The binder, an antibody Fv, covered a surface where a helix lies beside a strand and the loop that joins them. This surface belongs to a PepSY domain-containing protein from Chlorobiales, and it mixes hydrophobic side chains with charged and polar ones. All structures and binding outcomes here were computed from models, and none was measured.

Target sequence: MKEKPIVDLKEAAQKALDHFYHVSKDAGYQNVAIEEIEKSENGEFWNVTIGYDAPTTDSVYSLSATARRFKILKVDILTEEVVSMKIRTFG

Starting design: VH: DVQLVESGGGLVQPGGSRKLSCAASGFTFSKYHMHWVRQAPEKGLEWVAYIIHETNFTYYADTVKGRFTISRDNPKNTLFLQMTSLRSEDTAMYYCARSPSSDIDEANRMDVWGAGTTVTVSS VL: DIQLTQSPASLAVSLGQRVTISCRASESIDGHLFSTFQWYQQKPGQPPKLLIYAIDKLESGVPARFSGSGSGTDFSLNIHPVEEDDIAMYFCQQGTLNKATFGGGTKLEIK

Modelled complex:
């Protein structure tokens, strides 16, 4: 087995955050946090769950309301690339 | 030669507004997260606000949320704190501080601080 | 939110002695991903100065007589041997990606 670059947990978290900040920079999100990080079942990815406060878009009666939303980002352990960012819901 | 210099403090009446500035030099400003931390007279430190090295993402202590706005101008190496609806309990020395952005667990490693600027809120 | 309780609030020791300053978190920091722990020194009329980061790592330029330790809810700053230059307030700090909290401070004096 030859040595290949392997993204550790901290590096994966940073890559996921950088990607989230880049694609979300104009969305008005606040309180960004890493909620959960775990290796995928097949060991090929870090699954990074990012939580954030998003403005509520459907409420005309709530002038300052936010809702906690979550995204799960997959970071390839070998390439260091974020390969997907998807909505994550409870459960 | 890394230096942070706050300015804009002074006496303000309750309900008033004030904008603080923090001028940075000697380092690549855009690569650092920036913080405001305050210290009331004869009291401890209270974190106030934090802005990541990107300009769109901010964090606030509950005691100031909705009243204070942190911002930065990376081309001008300047950090700001816009304060509104000031209260007597906002009276404090206000420090700016930086932290590294390259490691996720160093976001609160405040390795350089300014000398502070005093805001006094009194009638 | 994590609250930090420092003890003692103040102490006076002789030069050359060992000092241990304790900081207790209201809940384990292990439950917060990438939560970190720092120690700061503040001399009168000066801003805080970073001593220890990431629980036990010494900031560049800080004398080796300072050390940090701890896990979970219990953290300590150790100073040995205490020197006259160490007269100051000491603050612990816990932080996550989006929030930071400081302890109430410990005043160190030399007898």
């Amino acid at each position: 087995m030859k040595e290949k670059p392997i993204v550790d947990l901290k590096e994966a978290a940073q890559k996921a955050l950088d990607h989230f900040y880049h694609v979300s920079k104009d969305a008005g999100y606040q309180n960004v946090a890493i909620e959960e990080i775990e290796k995928s079942e097949n060991g090929e990815f870090w699954n990074v769950t990012i939580g954030y406060d998003a403005p509520t878009t459907d409420s005309v009666y709530s002038l300052s309301a936010t809702a906690r939303r979550f995204k799960i980002l997959k970071v390839d352990i070998l390439t260091e690339e974020v390969v997907s960012m998807k909505i994550r819901t409870f459960g | 030669d890394v230096q942070l210099v706050e300015s804009g403090g002074g006496l303000v009446q309750p309900g008033g507004s004030r904008k603080l500035s923090c001028a940075a030099s000697g380092f690549t400003f855009s690569k650092y997260h920036m913080h405001w931390v305050r210290q009331a007279p004869e009291k401890g430190l209270e974190w106030v606000a934090y802005i990541i090295h990107e300009t769109n993402f901010t964090y606030y202590a509950d005691t100031v949320k909705g009243r204070f706005t942190i911002s930065r101008d990376n081309p001008k190496n300047t950090l700001f704190l816009q304060m509104t609806s000031l209260r007597s309990e906002d009276t404090a020395m206000y420090y700016c501080a930086r932290s590294p952005s390259s490691d996720i667990d160093e976001a609160n490693r405040m390795d350089v601080w300014g000398a502070g600027t005093t805001v006094t809120v009194s009638s | 939110d994590i609250q930090l309780t420092q003890s003692p609030a103040s102490l006076a020791v002789s030069l050359g002695q060992r000092v241990t300053i304790s900081c207790r978190a209201s809940e384990s920091i292990d439950g917060h991903l990438f939560s970190t722990f720092q120690w700061y020194q503040q001399k009168p009329g000066q801003p805080p100065k970073l001593l220890i980061y990431a629980i036990d790592k010494l900031e560049s330029g800080v004398p080796a007589r300072f050390s940090g330790s701890g896990s979970g809810t219990d953290f300590s700053l150790n100073i040995h041997p205490v020197e006259e230059d160490d007269i100051a307030m000491y603050f612990c700090q816990q932080g996550t990606l989006n929030k930071a909290t400081f302890g109430g401070g410990t005043k160190l004096e030399i007898k």

Numbering runs sequentially along each chain, and binder residues are labelled heavy-chain or light-chain. At the start, the heavy-chain CDR-H3 loop lay against the target helix near K10 and Q14, while CDR-H2 met target Y21 and the following loop. The light chain reached from the helix to target strand residues A33, I34 and E36. Each variant was built on, and compared with, the best design so far, called the baseline.

The first variant, with heavy-chain S to D at position 102 and I to P at position 104, was predicted to bind far more weakly than the baseline. Heavy-chain S102 had only grazed target Q14, whereas I104 had packed against target K10, A13 and L17 and made a backbone hydrogen bond to Q14. The variant had no reliable pose, so contacts could not explain the drop.

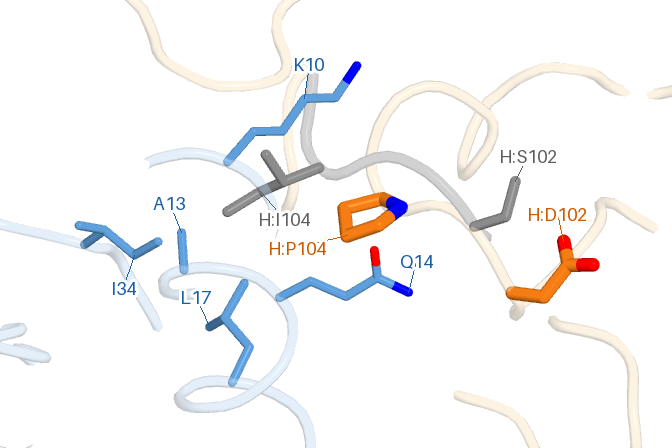
Heavy-chain S102D and I104P near target K10, Q14 and L17, with old side chains gray, new ones orange and target residues blue. Here and below, any dashes link polar atoms that lie close in one sampled model; a bond that most other predictions lack is treated as absent in the text.

With heavy-chain F to Y at position 57 and light-chain F to M at position 34, the predicted hold on the target was much looser. Both phenylalanines had been well packed, the first against target F20, Y21, S24, K25 and V32, the second against target L9, K10, A13 and I34. No convincing complex emerged, though disturbing two hydrophobic contacts at once may have been costly.

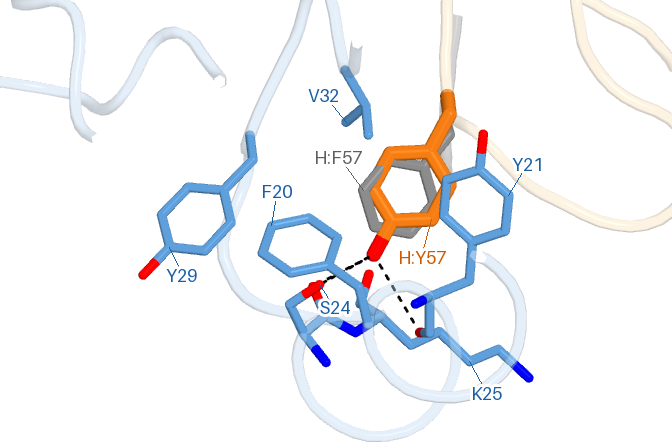
Heavy-chain F57Y beside target F20, Y21, S24 and V32.

Heavy-chain S to D at position 102, paired with D to V at position 103, was computed to be beneficial. Both positions merely brushed target Q14 before and after, so the contacts left the gain unexplained. Shifting the negative charge by one residue may have suited the loop, and this variant became the baseline.

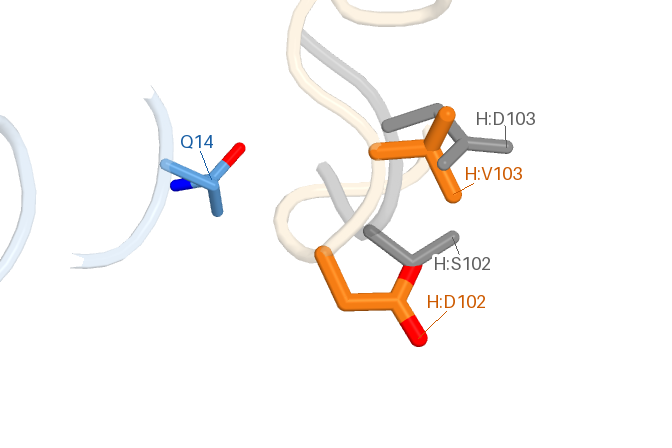
Heavy-chain S102D and D103V near target Q14.

With heavy-chain F to Y at position 57, light-chain L to I at position 33 and light-chain F to L at position 34, predicted binding was weaker. The tyrosine kept the packing and added hydrogen bonds to target S24, while light-chain position 33 traded target I34 and E36 for L9 and I37. The smaller light-chain L34 retained only target I34, and its lost reach to the helix may have outweighed the new bonds.

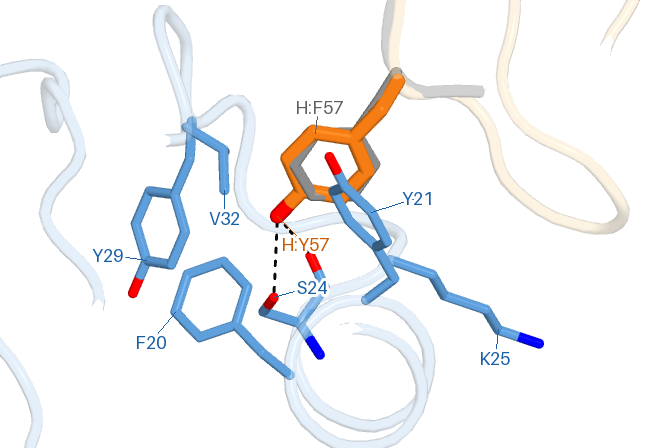
Heavy-chain F57Y among target Y21, S24, K25 and Y29.

Between the baseline and a variant with heavy-chain Y to F at position 59, heavy-chain D to R at position 102 and light-chain N to F at position 98, the prediction strongly favored the baseline. The heavy-chain residues had made only glancing contacts, but light-chain N98 had hydrogen-bonded to the backbone of target V32, which a phenylalanine side chain cannot do. Without a dependable pose, that loss could not be separated from the charge reversal.

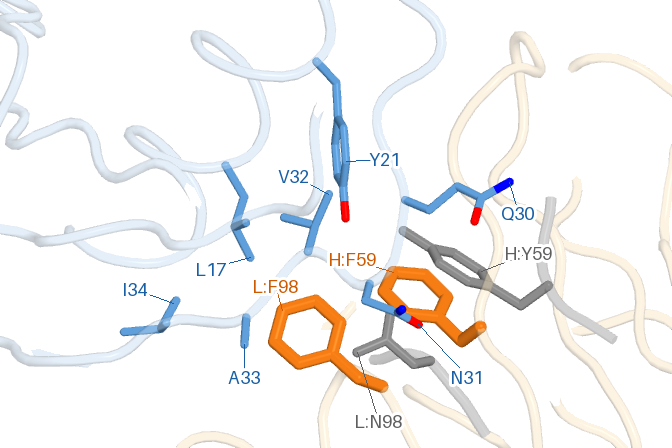
Light-chain N98F and heavy-chain Y59F near target Y21, N31 and V32.

Modeling suggested that, upon heavy-chain D to S at position 102 and D to K at position 105, the binder lost much of its affinity. Heavy-chain D105 had formed a salt bridge with target K10. The new pose was uncertain, but a lysine here would plausibly replace attraction with repulsion.

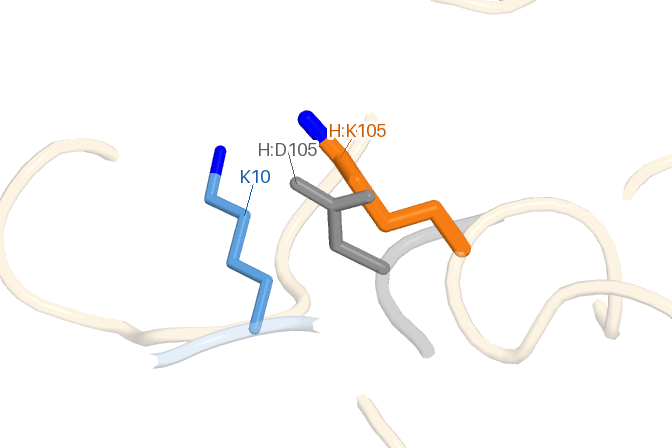
Heavy-chain D105K beside target K10.

A variant with heavy-chain D to E at position 105 and light-chain F to Y at position 34 was set against the baseline, and its predicted binding was inferior. Glutamate preserved the salt bridge, while tyrosine gave up target L9 for I37. Heavy-chain I104 also lost target K10, and light-chain L33 lost target E36. The longer acid or the added hydroxyl may have nudged the loops out of place.

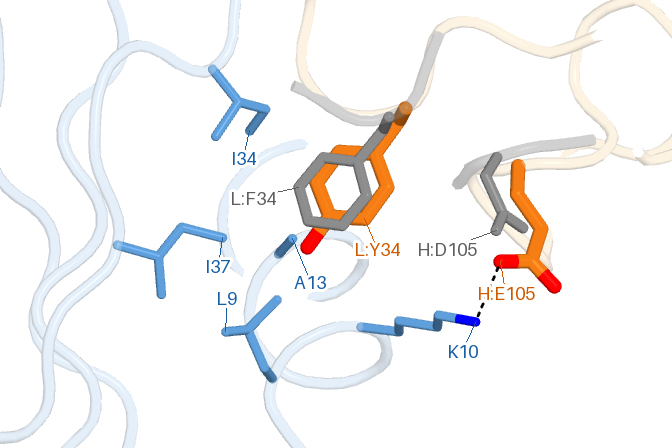
Light-chain F34Y and heavy-chain D105E near target L9, K10 and I37.

With heavy-chain Y to F at position 59, heavy-chain I to P at position 104 and light-chain L to W at position 33, the modelled grip was firmer. Heavy-chain position 59, by now only loosely in contact, settled against target V32. The tryptophan spanned target L9, I34 and I37, a hydrophobic patch suited to a broad ring, where leucine had met I34 and E36. Proline kept only target K10 and Q14 and lost the backbone hydrogen bond, but may have stiffened the loop.

Elsewhere, heavy-chain H53 gained a hydrogen bond to target D18, and heavy-chain F57 and V103 picked up target F20 and K10, respectively. No substitution could take sole credit, and all three entered the baseline. Both heavy-chain substitutions in the first variant had now been adopted, a reminder that context matters.

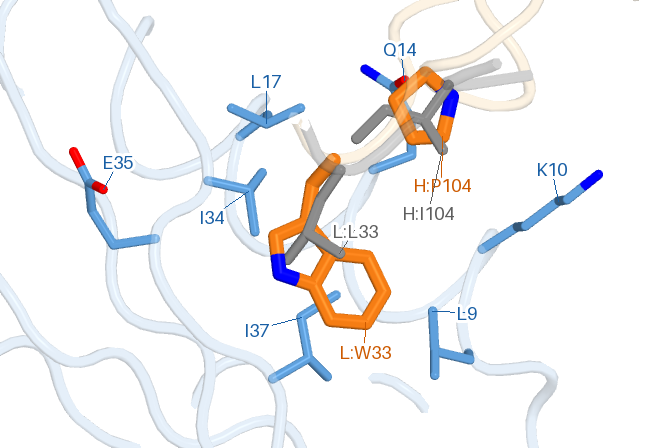
Heavy-chain I104P and light-chain L33W near target L9, K10, Q14, I34 and I37.

Heavy-chain N to I at position 56 with light-chain W to Y at position 33 was predicted to be highly detrimental. Isoleucine could not keep the asparagine's hydrogen bond to target D26 and scarcely reached K25. The tyrosine left target L9 to lie along I34 through I37, bonding to the I37 backbone. Contacts with target D18, K10 and A33 were lost elsewhere.

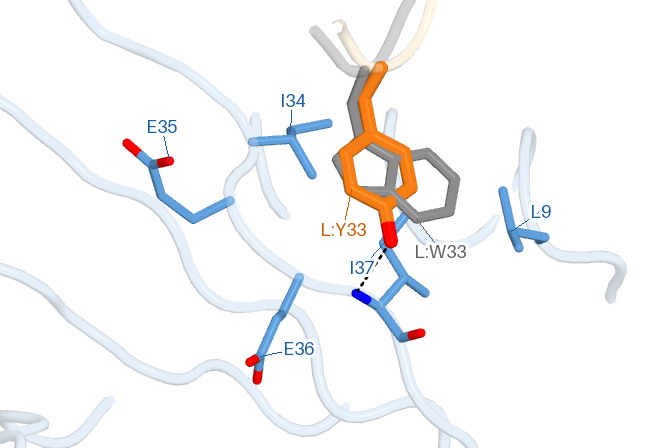
Light-chain W33Y near target L9, I34, E36 and I37.

With heavy-chain I to T at position 52 and light-chain K to N at position 57, computed binding fell far below the baseline. No pose was trustworthy. Light-chain K57 had lacked a steady target contact, so suspicion fell on the smaller, more polar threonine replacing an isoleucine that had rested on target Y21.

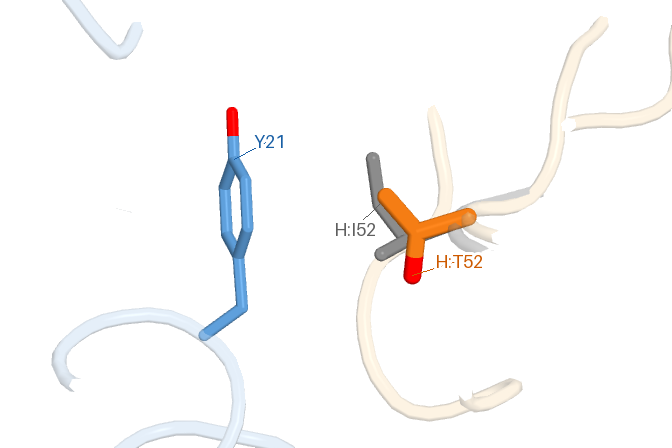
Heavy-chain I52T beside target Y21, overlaid on the baseline pose.

Set beside a variant with heavy-chain P to V at position 104 and light-chain L to Y at position 97, the baseline was the better predicted binder. Valine restored the backbone hydrogen bond to target Q14, and tyrosine added packing and a hydrogen bond at target I34 while keeping L17 and A33. Despite these and other gains, contacts with target D18, K10 and N31 disappeared elsewhere, perhaps because the larger ring shifted the binder.

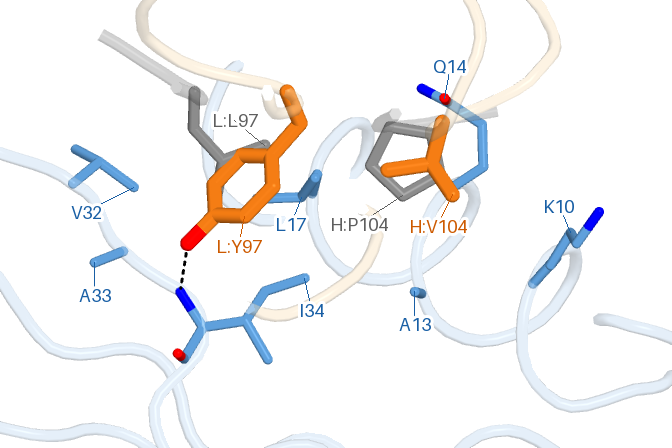
Light-chain L97Y and heavy-chain P104V near target Q14, L17, A33 and I34.

After heavy-chain V to P at position 103 and P to N at position 104, modeling indicated a large loss of affinity. Both original residues had packed against target K10. Moving the proline might have reshaped the loop, but no firm pose was available to show it.

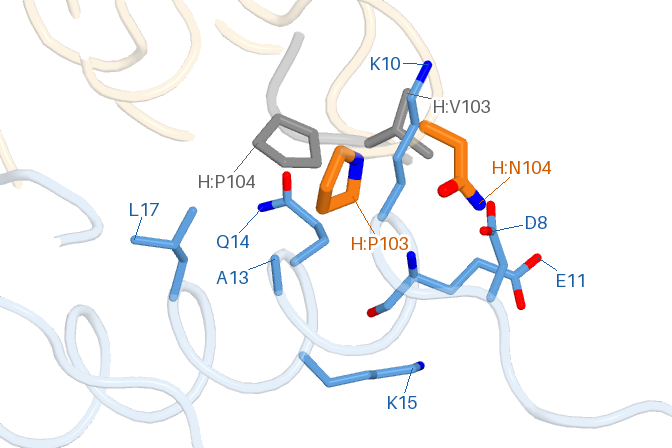
Heavy-chain V103P and P104N near target K10 and Q14, overlaid on the baseline pose.

The variant with heavy-chain V to Y at position 103 and light-chain W to I at position 33 was indistinguishable from the baseline in predicted binding. Tyrosine kept target K10 and added E11, and heavy-chain P104 gained target A13, while isoleucine retained only target I34. Gains and losses may have cancelled, and the baseline stayed.

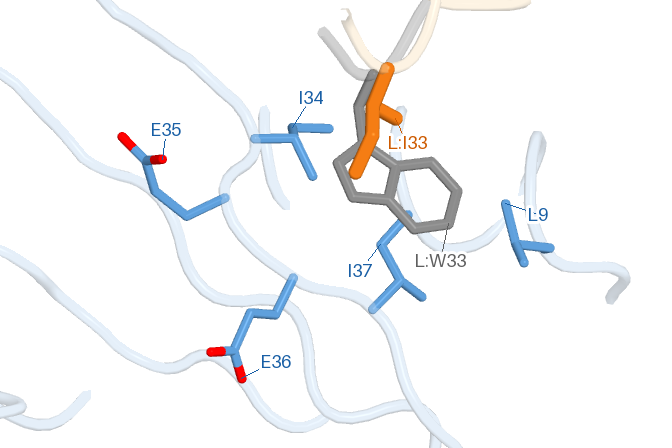
Light-chain W33I near target L9, I34 and I37.

Heavy-chain I to K at position 52, heavy-chain F to Y at position 59 and light-chain F to R at position 34 gave a far looser predicted hold. The original residues had covered target Y21, V32 and the patch around L9 and I34, respectively. The pose was unresolved, but placing two charges against largely nonpolar surfaces was a likely cause.

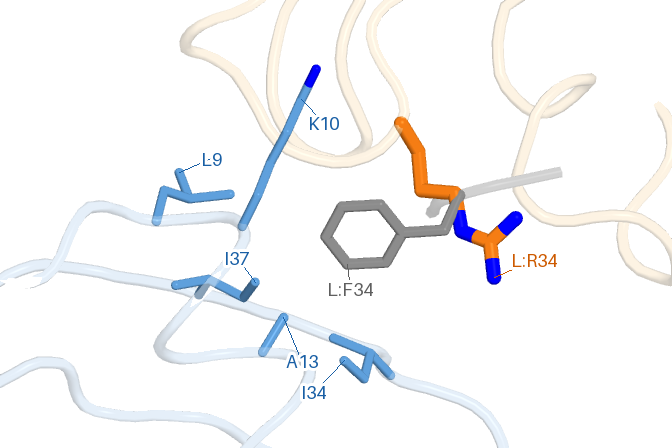
Light-chain F34R near target L9, A13, I34 and I37.

For predicted binding, heavy-chain V to S at position 103 with light-chain W to Y at position 33 was neutral, leaving the baseline unchanged. Serine only skimmed target K10 and Q14, and tyrosine again left target L9 for the strand. Its tolerance here suggested that heavy-chain N to I at position 56 had driven the earlier drop.

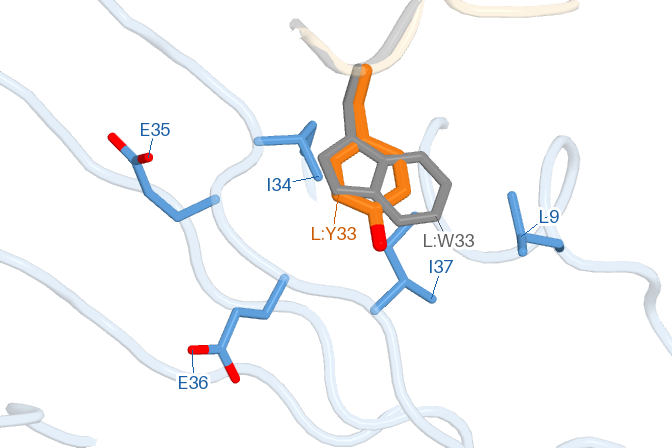
Light-chain W33Y beside target I34, E35, E36 and I37.

With heavy-chain P to V at position 104 and light-chain L to W at position 97, modelled binding was much weaker. Valine again bonded through its backbone to target Q14, and tryptophan added target V32 and I34, but the same contacts with target D18, K10 and N31 vanished. This variant differed from the earlier valine variant only by tryptophan in place of tyrosine, and it fell further, suggesting limited room there.

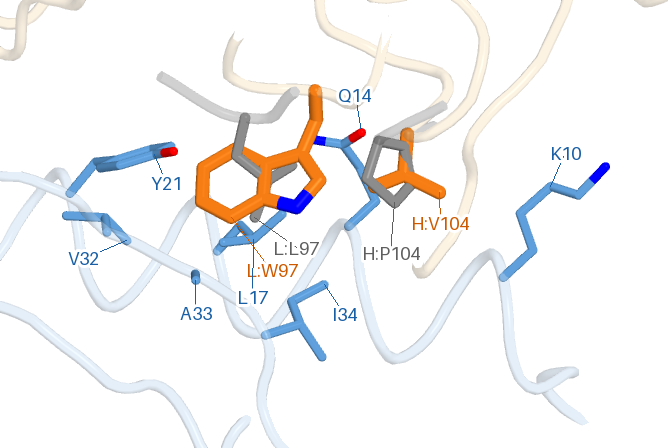
Light-chain L97W and heavy-chain P104V near target Q14, L17, V32 and I34.

Against a variant with heavy-chain I to W at position 52, heavy-chain D to L at position 102 and light-chain L to Y at position 97, the baseline was predicted to bind far better. No credible pose was found. Bulky rings replacing compact residues against target Y21 and L17 may have crowded the interface, although removing the acid could also have mattered.

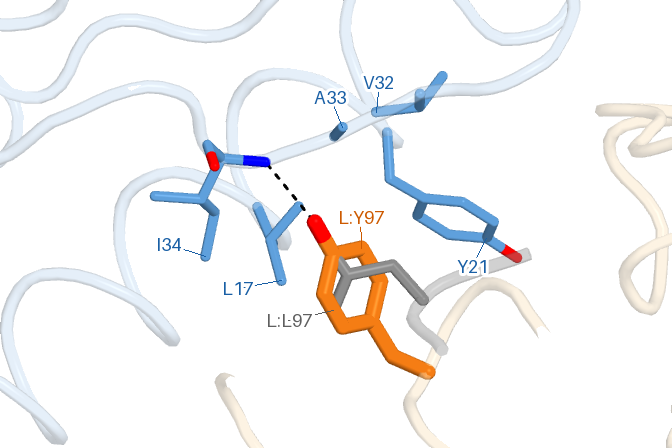
Light-chain L97Y near target L17, A33 and I34.

The best design overall carried heavy-chain Y to F at position 59, S to D at position 102, D to V at position 103 and I to P at position 104, plus light-chain L to W at position 33. It was predicted to bind far better than the starting design, with moderate confidence in its interface.

Final design: VH: DVQLVESGGGLVQPGGSRKLSCAASGFTFSKYHMHWVRQAPEKGLEWVAYIIHETNFTFYADTVKGRFTISRDNPKNTLFLQMTSLRSEDTAMYYCARSPSDVPDEANRMDVWGAGTTVTVSS VL: DIQLTQSPASLAVSLGQRVTISCRASESIDGHWFSTFQWYQQKPGQPPKLLIYAIDKLESGVPARFSGSGSGTDFSLNIHPVEEDDIAMYFCQQGTLNKATFGGGTKLEIK

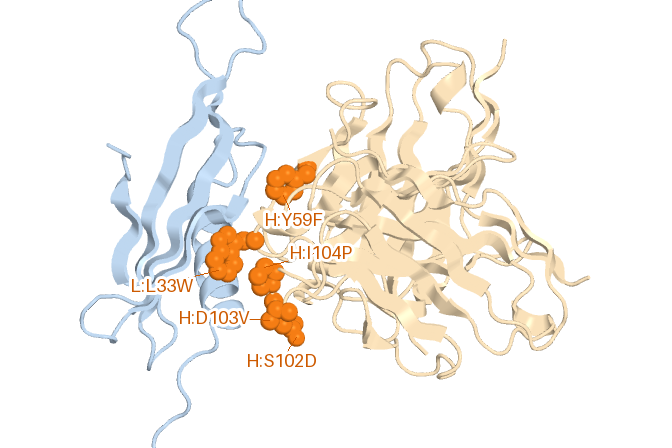
The final complex, with the target pale blue, the binder pale orange and side chains that differ from the start as orange spheres.

For this target, the predictions favored hydrophobic coverage of the helix and strand. Light-chain F34 and W33 covered target L9, I34 and I37, although position 33 tolerated other residues in combination. Compact aliphatic residues suited light-chain position 97, against target L17 and A33, and heavy-chain position 52, against target Y21. Heavy-chain F57 packed around target Y21 and V32, and F59 against V32.

Around that core, the predictions favored polar partners: an acid at heavy-chain position 105 for target K10, heavy-chain N56 for target D26, heavy-chain H53 for target D18 and light-chain N98 for the target V32 backbone. Heavy-chain D102 and P104 worked in the right context, while position 103 was permissive. Because substitutions came in groups, these preferences remained inferences. The predictions argued against positive charge facing target K10, charges on the hydrophobic patches, oversized rings at the compact positions, and adding hydrogen bonds at the expense of existing packing.